The target is a bacterial mannose-6-phosphate isomerase type II C-terminal domain-containing protein.

Target sequence: MYHFTEERPWGGFENLLEADTHKVKRLVVKPGQRLSYQLHRKRQEHWFIVSGNGIATIDDKEISIQQGDTLDVAIEQKHRIANTGDEDLIFIEVQIGTYFGEDDIERLSDDYQRA

Starting nanobody, numbered sequentially along the chain: QVQLQESGGGLVQAGGSLRLSCAASGSVDSNFRRDWDRQAPGKQRELVATIGALGVTNYADSVKGRFTISRDNAKNTVYLQMNSLKPEDTAVYYCNARRIGLRNKIDEYWGQGTQVTVSS

In silico complex, binder last:
Amino acid sequence: MYHFTEERPWGGFENLLEADTHKVKRLVVKPGQRLSYQLHRKRQEHWFIVSGNGIATIDDKEISIQQGDTLDVAIEQKHRIANTGDEDLIFIEVQIGTYFGEDDIERLSDDYQRA
Amino acid sequence: QVQLQESGGGLVQAGGSLRLSCAASGSVDSNFRRDWDRQAPGKQRELVATIGALGVTNYADSVKGRFTISRDNAKNTVYLQMNSLKPEDTAVYYCNARRIGLRNKIDEYWGQGTQVTVSS
């Protein structure tokens, strides 16, 4: 059982650390679910895959990911993570930038019609 | 060892239809992009259709509206439905499976090919 700061249609996340210059989250993506294809204008993201497997889409390129993998997402870079496995996909996200509000998001497509 | 096996090719009259299948071994998981390519005699191999791990499809201009790629992950099989066939569709059709990981790791497999012949 995971502690979520916020639930999302695809799973949820917990805020682990929040500071002026960085923010750290643990995200849990349920099997078969995926985040929106999105970008952020004021932050970059660094992902560490803790468990599970799936597909990261970075600027329209699909990259297979698994436990132990790391990815970097630049400011304004299009990105999505999808859980194509049978277990929860869990990753740590470190955000670096000038603003970390959840409203800094531009959704390009979304399974849950939030775009 | 054969990782991809095409089937469904053959002789068909112009205007007809064929459905190609590409069954994959367990080494080719659902995170692979699956493609159909074709090669006519004396021509370069060309990409016909792609379907990504997340279901995004793309088609060559020459086949749009006539060909449909689909995948069935439970059967580890990809299909190419070819409608309104023309003599210029005559070629050996190859399936391909490709997975890109980190550090430019690429896993790629090709099938042996299946002949499609469209008579006028």
């Amino acid at each position: 059982m995971y502690h979520f700061t916020e639930e999302r249609p695809w799973g949820g996340f917990e805020n682990l650390l929040e500071a002026d210059t960085h923010k750290v989250k643990r995200l849990v993506v349920k099997p078969g679910q995926r985040l929106s294809y999105q970008l952020h204008r004021k932050r970059q993201e660094h992902w560490f895959i803790v468990s599970g497997n799936g597909i990261a889409t970075i600027d329209d390129k699909e990259i297979s990911i698994q436990q132990g993998d790391t990815l970097d997402v630049a400011i304004e870079q299009k990105h999505r993570i999808a859980n194509t496995g049978d277990e929860d996909l869990i990753f740590i996200e470190v955000q670096i930038g000038t603003y970390f509000g959840e409203d800094d998001i531009e959704r390009l497509s979304d399974d849950y019609q939030r775009a | 060892q054969v990782q991809l096996q095409e089937s469904g090719g053959g002789l068909v009259q112009a205007g007809g239809s064929l459905r190609l299948s590409c069954a994959a071994s367990g080494s080719v998981d659902s995170n692979f992009r699956r493609d159909w390519d074709r090669q006519a005699p004396g021509k370069q191999r060309e990409l016909v259709a792609t379907i990504g791990a997340l279901g995004v499809t793309n088609y060559a201009d020459s086949v749009k509206g006539r060909f449909t790629i689909s995948r069935d992950n439970a059967k580890n099989t990809v299909y190419l439905q070819m409608n309104s066939l023309k003599p210029e569709d005559t070629a050996v059709y190859y399936c391909n499976a490709r997975r890109i990981g980190l550090r430019n790791k690429i896993d790629e497999y090709w099938g042996q090919g299946t002949q499609v012949t469209v008579s006028s």

All structures and outcomes here are computed rather than measured, with each substitution judged by how a prediction of the complex rates the interface.

## Trial 1: L102T

L102T, in the nanobody's CDR3, scores below the starting design. Leu102 rests against the target's Ile63, Asp69 and Leu71, whereas the threonine variant cannot be placed reliably on the target. A polar side chain that branches close to the backbone may sit poorly in this partly hydrophobic spot.

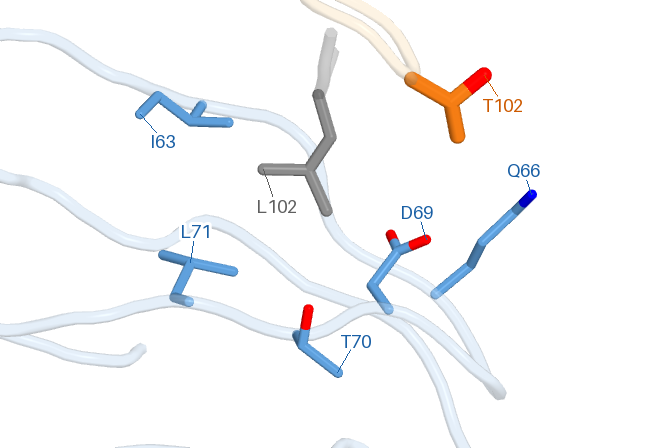
L102T overlaid on the earlier pose, with the old side chain in gray, the new one in orange and target residues, including Ile63, Asp69 and Leu71, in blue. Only one of the repeated predictions is pictured each time, with dashes for its possible hydrogen bonds; some don't hold up in repeat predictions, and the text doesn't count them.

## Trial 2: S30K, L54R, G101V and L102F

Predicted binding is weaker with S30K, L54R, G101V and L102F together. In the starting design, Ser30 of CDR1 grazes the target's Thr84, and Gly101 skims Ile63 and Ser64. Leu54 of CDR2 lies against the target's Ile55 and Ala82, with a backbone hydrogen bond to Glu62. The variant has no convincing binding mode. Arginine could be a poor match for that nonpolar patch, but no single substitution can be blamed.

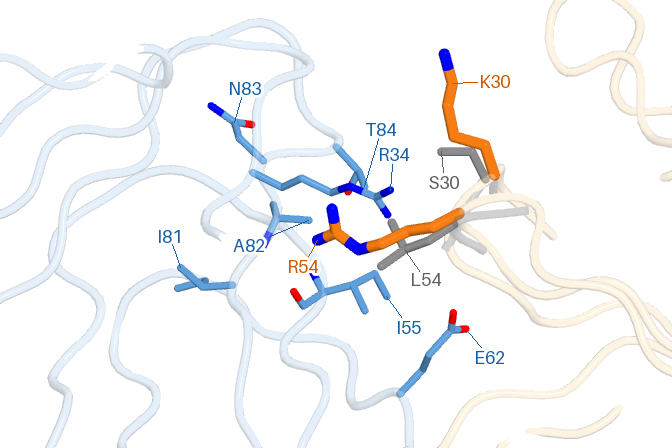
L54R and S30K overlaid on the earlier pose, near target residues including Ile55, Glu62, Ala82 and Thr84.

## Trial 3: S30V, A53N, L54Y and L102I

The combination of S30V, A53N, L54Y and L102I is disfavored by the calculation. Like Leu54, the nanobody's Ala53 originally touches the target's Ile55 and makes a backbone hydrogen bond to Glu62. Enlarging both neighbors may crowd CDR2, though the pose becomes too uncertain to check, and the other substitutions could also contribute.

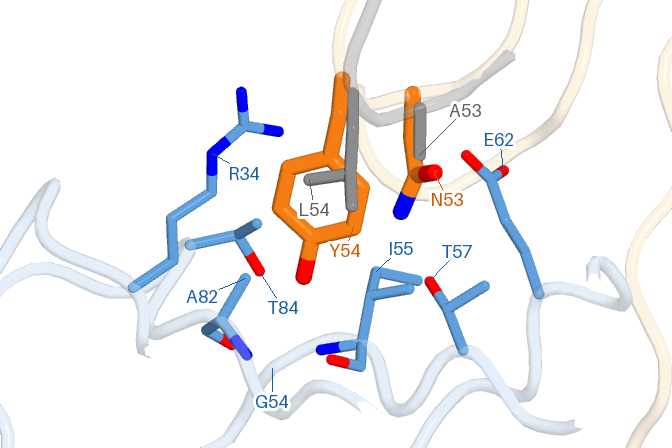
L54Y and A53N overlaid on the earlier pose, beside the target's Ile55, Glu62 and Ala82.

## Trial 4: N31H

N31H is predicted to diminish binding. Asn31, in CDR1, leans on the target's Ile55 and forms a hydrogen bond to Thr84. Histidine can make hydrogen bonds too, but its larger, rigid ring may not fit the same space, and no dependable pose emerges.

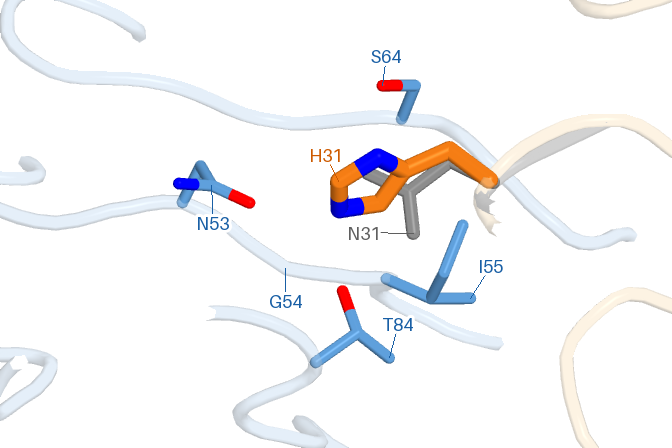
N31H overlaid on the earlier pose, near the target's Ile55 and Thr84.

## Trial 5: S30R, L54T, G101L and L102R

With S30R, L54T, G101L and L102R, the design scores about level with the starting sequence, which remains the current lead. The nanobody docks differently, however. Thr54 forms a hydrogen bond to the target's Gln67 and Arg102 makes a salt bridge with Asp72, while Arg30 and Leu101 find no lasting partner. The tie therefore says little about how these side chains would suit the original site.

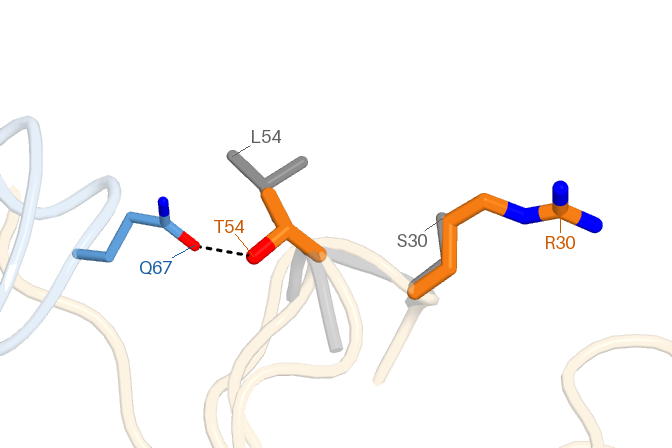
L54T and S30R with the old binder overlaid on the new pose, showing the target's Gln67.

## Trial 6: A53D, L54P, R99F and G101P

Introducing A53D, L54P, R99F and G101P is computed to be unfavorable, and the predicted complex becomes unreliable. There are several possible causes. Aspartate brings a negative charge near the target's Glu62, and proline restricts the backbone and lacks the amide hydrogen needed to donate a hydrogen bond. The variant also gives up Arg99, a CDR3 residue that rests on the target's Ser64.

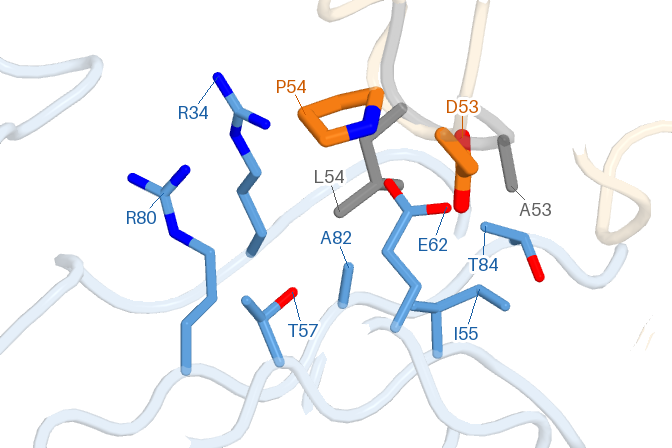
L54P and A53D overlaid on the earlier pose, near target residues including Ile55, Glu62 and Ala82.

## Trial 7: I100S

I100S leaves predicted binding essentially unchanged and is not carried forward. Both isoleucine and serine at this CDR3 position make a backbone-to-backbone hydrogen bond with the target's Ser64. That bond needs no particular side chain, which probably explains why such different residues perform alike.

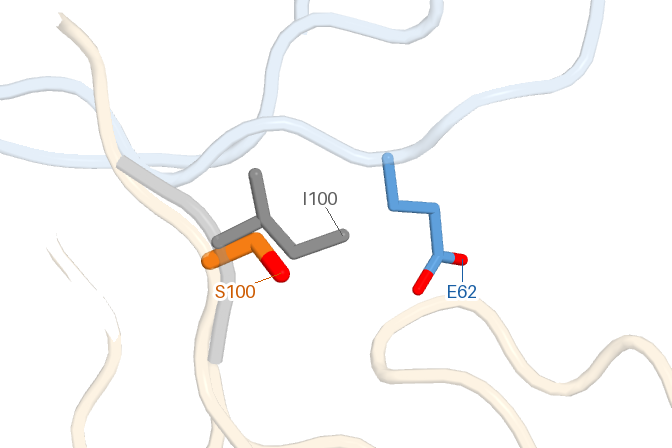
I100S shown with the target's Glu62.

## Trial 8: L102F

On its own, L102F scores below the current lead. Leucine's contacts with the target's Ile63, Asp69 and Leu71 give way to an uncertain placement of the whole nanobody. Hydrophobicity alone appears insufficient here, and the aromatic ring may simply need too much room.

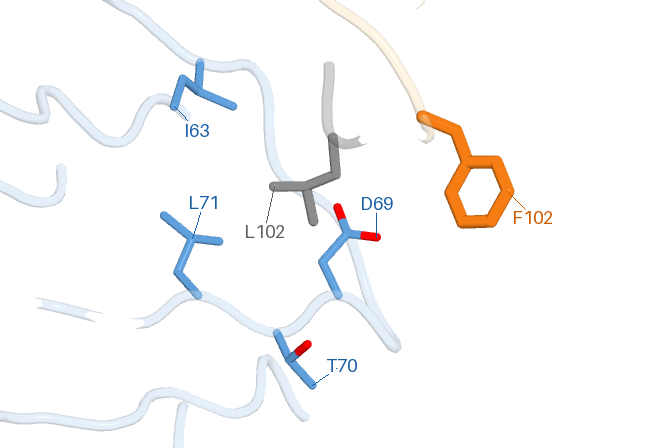
L102F overlaid on the earlier pose, beside the target's Ile63, Asp69, Thr70 and Leu71.

## Trial 9: L102A

L102A is predicted to boost binding, and the variant becomes the current lead. Alanine keeps the contact with the target's Asp69 but drops those with Ile63 and Leu71, so extra packing at this position does not explain the gain. Perhaps a small methyl group lets CDR3 settle against the target more easily than leucine, phenylalanine or the branched, polar threonine does.

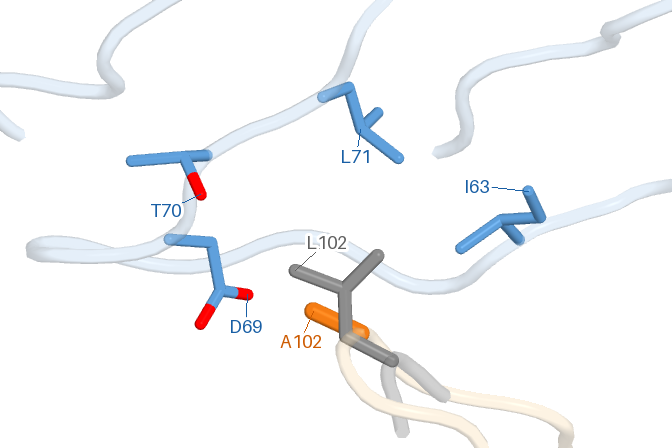
L102A beside the target's Ile63, Asp69, Thr70 and Leu71.

## Trial 10: R103K

The calculation disfavors R103K relative to the new lead. Arg103, in CDR3, has no persistent contact with the target at this stage, yet the lysine variant fails to dock convincingly. The contacts do not explain this, but the result suggests that positive charge alone cannot replace arginine.

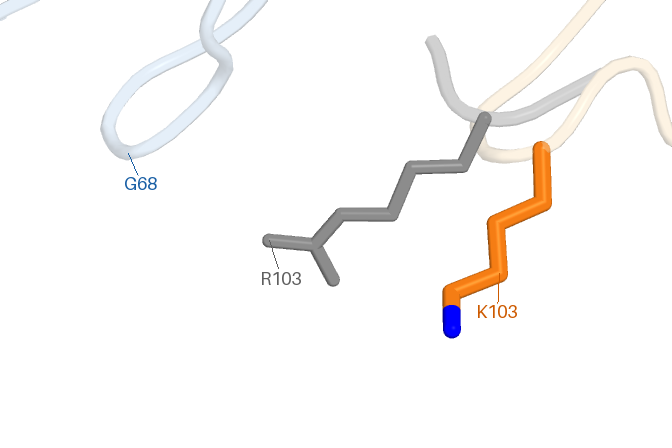
R103K overlaid on the earlier pose, near the target's Gly68.

## Trial 11: L54F, I100F, A102V and R103I

Predicted binding is much weaker with L54F, I100F, A102V and R103I, and no trustworthy pose remains. In the current lead, Leu54 covers the target's Ile55 and Ala82, Ile100 touches Lys61 as well as bonding to Ser64, and Ala102 meets Asp69. Added bulk at these positions could disturb the fit, although its effect cannot be separated from the loss of Arg103.

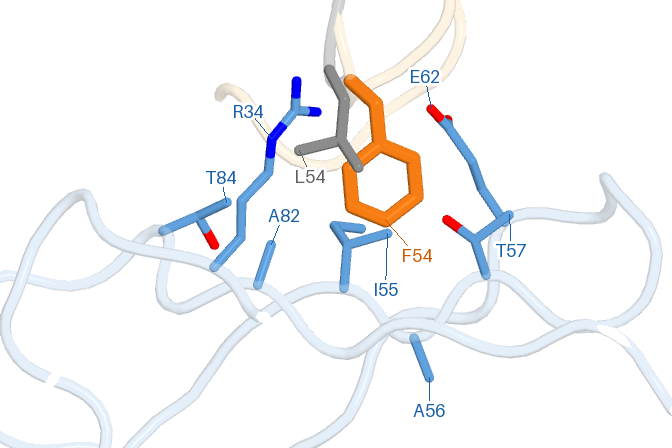
L54F overlaid on the earlier pose, among target residues including Arg34, Ile55, Glu62 and Ala82.

## Trial 12: G101Y

G101Y is computed to be favorable and joins L102A in the current lead. Where glycine only brushes the target's Ile63 and Ser64, tyrosine sits against Ser64. Its neighbors in CDR3 gain too: Arg99 adds a hydrogen bond to Ser64, and Arg103 forms a salt bridge with the target's Asp69, although Ala53 loses touch with Ile55. Replacing flexible glycine may steady the loop in a shape that presents both arginines to the target.

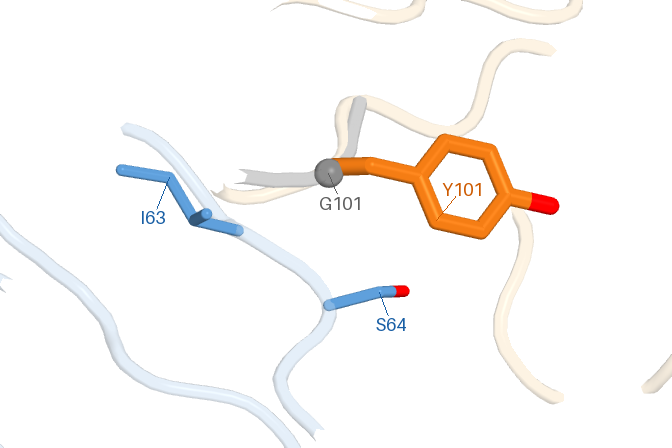
G101Y next to the target's Ile63 and Ser64.

## Trial 13: V56T

V56T scores about the same as the current lead and is set aside. Neither valine nor the similarly shaped threonine makes a sustained target contact from this CDR2 position, so the added hydroxyl seems to have little to act on.

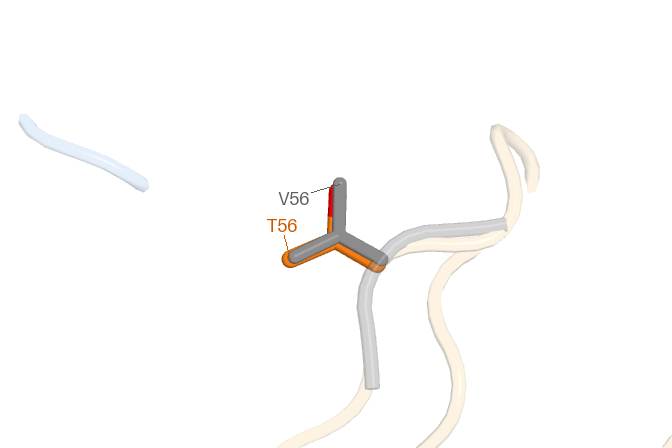
V56T, with no target residue near enough to be drawn.

## Trial 14: R98E, N104G, K105S and E108N

R98E, N104G, K105S and E108N together score above the current lead, and all four are carried forward. None of these CDR3 positions engages the target consistently before or after, so direct contacts do not account for the improvement. A change in the loop's preferred shape or its lower net charge might be responsible, and the credit belongs to the set as a whole.

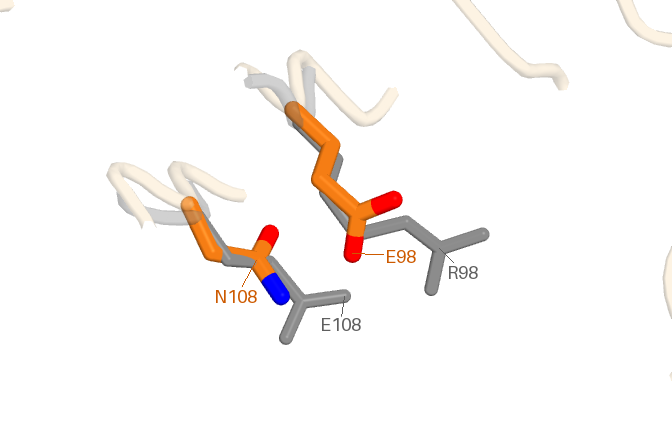
R98E and E108N, with no target residue within drawing range.

## Trial 15: N31L

N31L makes little difference to predicted binding, so asparagine stays. Leucine gives up the hydrogen bond to the target's Thr84 and the contact with Ile55, and nestles against Thr84 instead. That hydrogen bond thus looks replaceable. Since leucine resembles asparagine in shape more than histidine does, fit may matter more than polarity here.

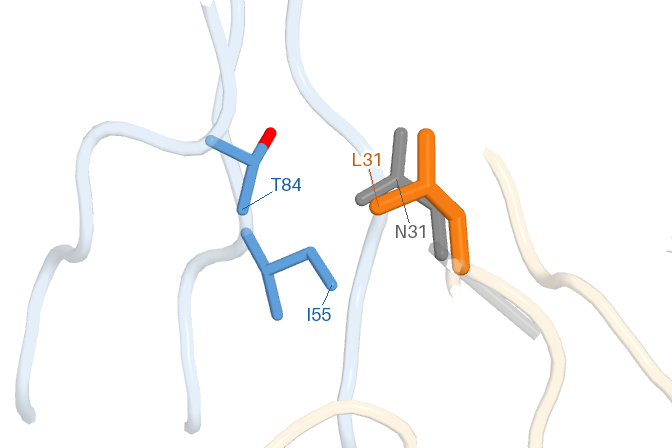
N31L beside the target's Ile55 and Thr84.

## Trial 16: A53S

A53S is disfavored by the calculation. Serine retains the backbone hydrogen bond to the target's Glu62 and adds another through its side chain, but the neighboring Leu54 loses its own backbone bond to Glu62. The hydroxyl may compete for the same partner, a reminder that a new hydrogen bond can come at the cost of an existing one.

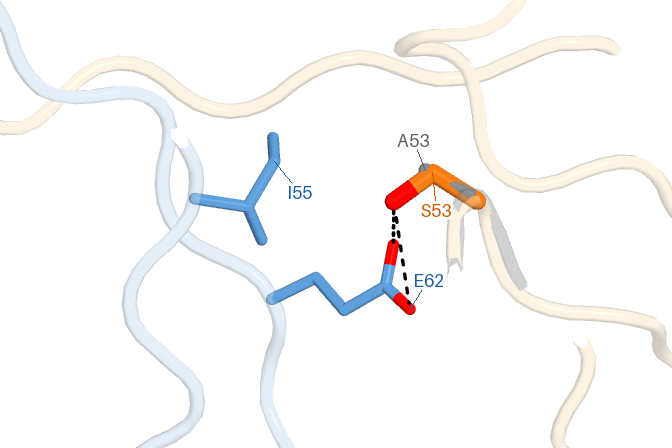
A53S near the target's Ile55 and Glu62.

## Trial 17: R99Y

R99Y scores far below the current lead. Like arginine, tyrosine touches the target's Ser64 and forms a hydrogen bond to it, but the nanobody's Tyr101 no longer rests on that residue. The new ring may displace Tyr101, and the lost positive charge could also matter, though the contacts only partly explain so large a drop.

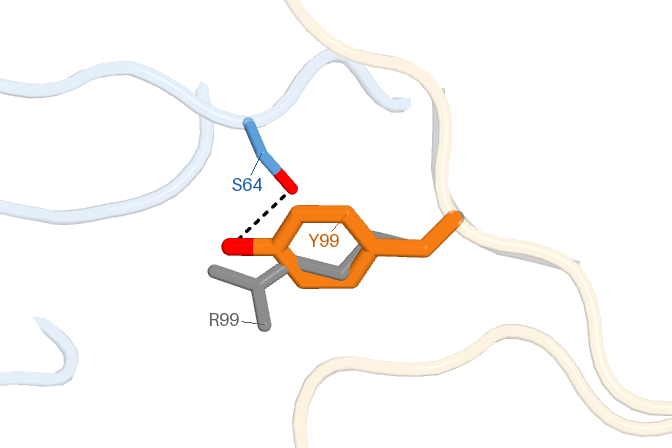
R99Y next to the target's Ser64.

## What this target wants from a binder

The best design is the lead from trial 14, carrying R98E, G101Y, L102A, N104G, K105S and E108N. Its interface is confidently modelled, and it scores far above the starting nanobody.

Final sequence: QVQLQESGGGLVQAGGSLRLSCAASGSVDSNFRRDWDRQAPGKQRELVATIGALGVTNYADSVKGRFTISRDNAKNTVYLQMNSLKPEDTAVYYCNAERIYARGSIDNYWGQGTQVTVSS

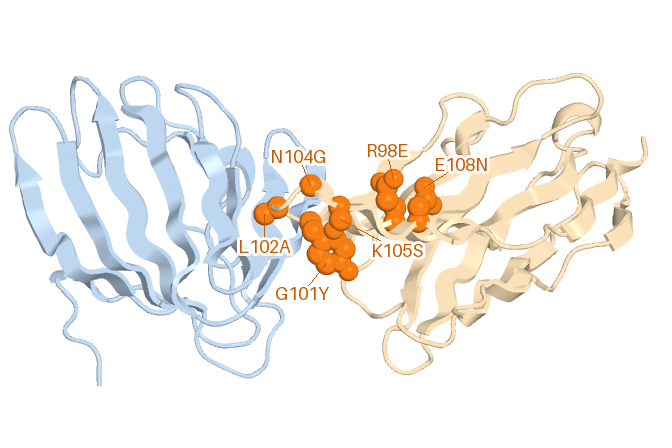
The final complex, with the target in pale blue, the binder in pale orange and side chains that differ from the start as orange spheres.

The predictions favor a CDR3 fitted along the target strand around Ser64. Nanobody residues 100 and 102 make backbone hydrogen bonds to that serine, while Arg99 and Tyr101 lie against it. Position 100 tolerated serine as well as isoleucine when tested. Position 102 does best with small alanine, which in the final model touches the target's Asp69 and Leu71. Arginine is preferred at 99, where it also bonds to Ser64, and at 103, where it pairs with Asp69.

The other anchor centers on the target's Ile55 and Glu62. Here the calculations support alanine at nanobody position 53, bonding through its backbone to Glu62. Leucine at 54 covers Ile55 and Ala82 and makes backbone bonds to Arg34 and Glu62, though its replacements were tested only in combinations. Position 31 accepts asparagine or leucine beside the target's Thr84.

The substitutions to avoid, as far as the predictions go, are histidine at 31, serine at 53, tyrosine at 99, threonine or phenylalanine at 102 and lysine at 103. Overall, they favor side chains that leave the backbone hydrogen bonds intact, and they suggest that CDR3 positions outside the interface are also worth varying.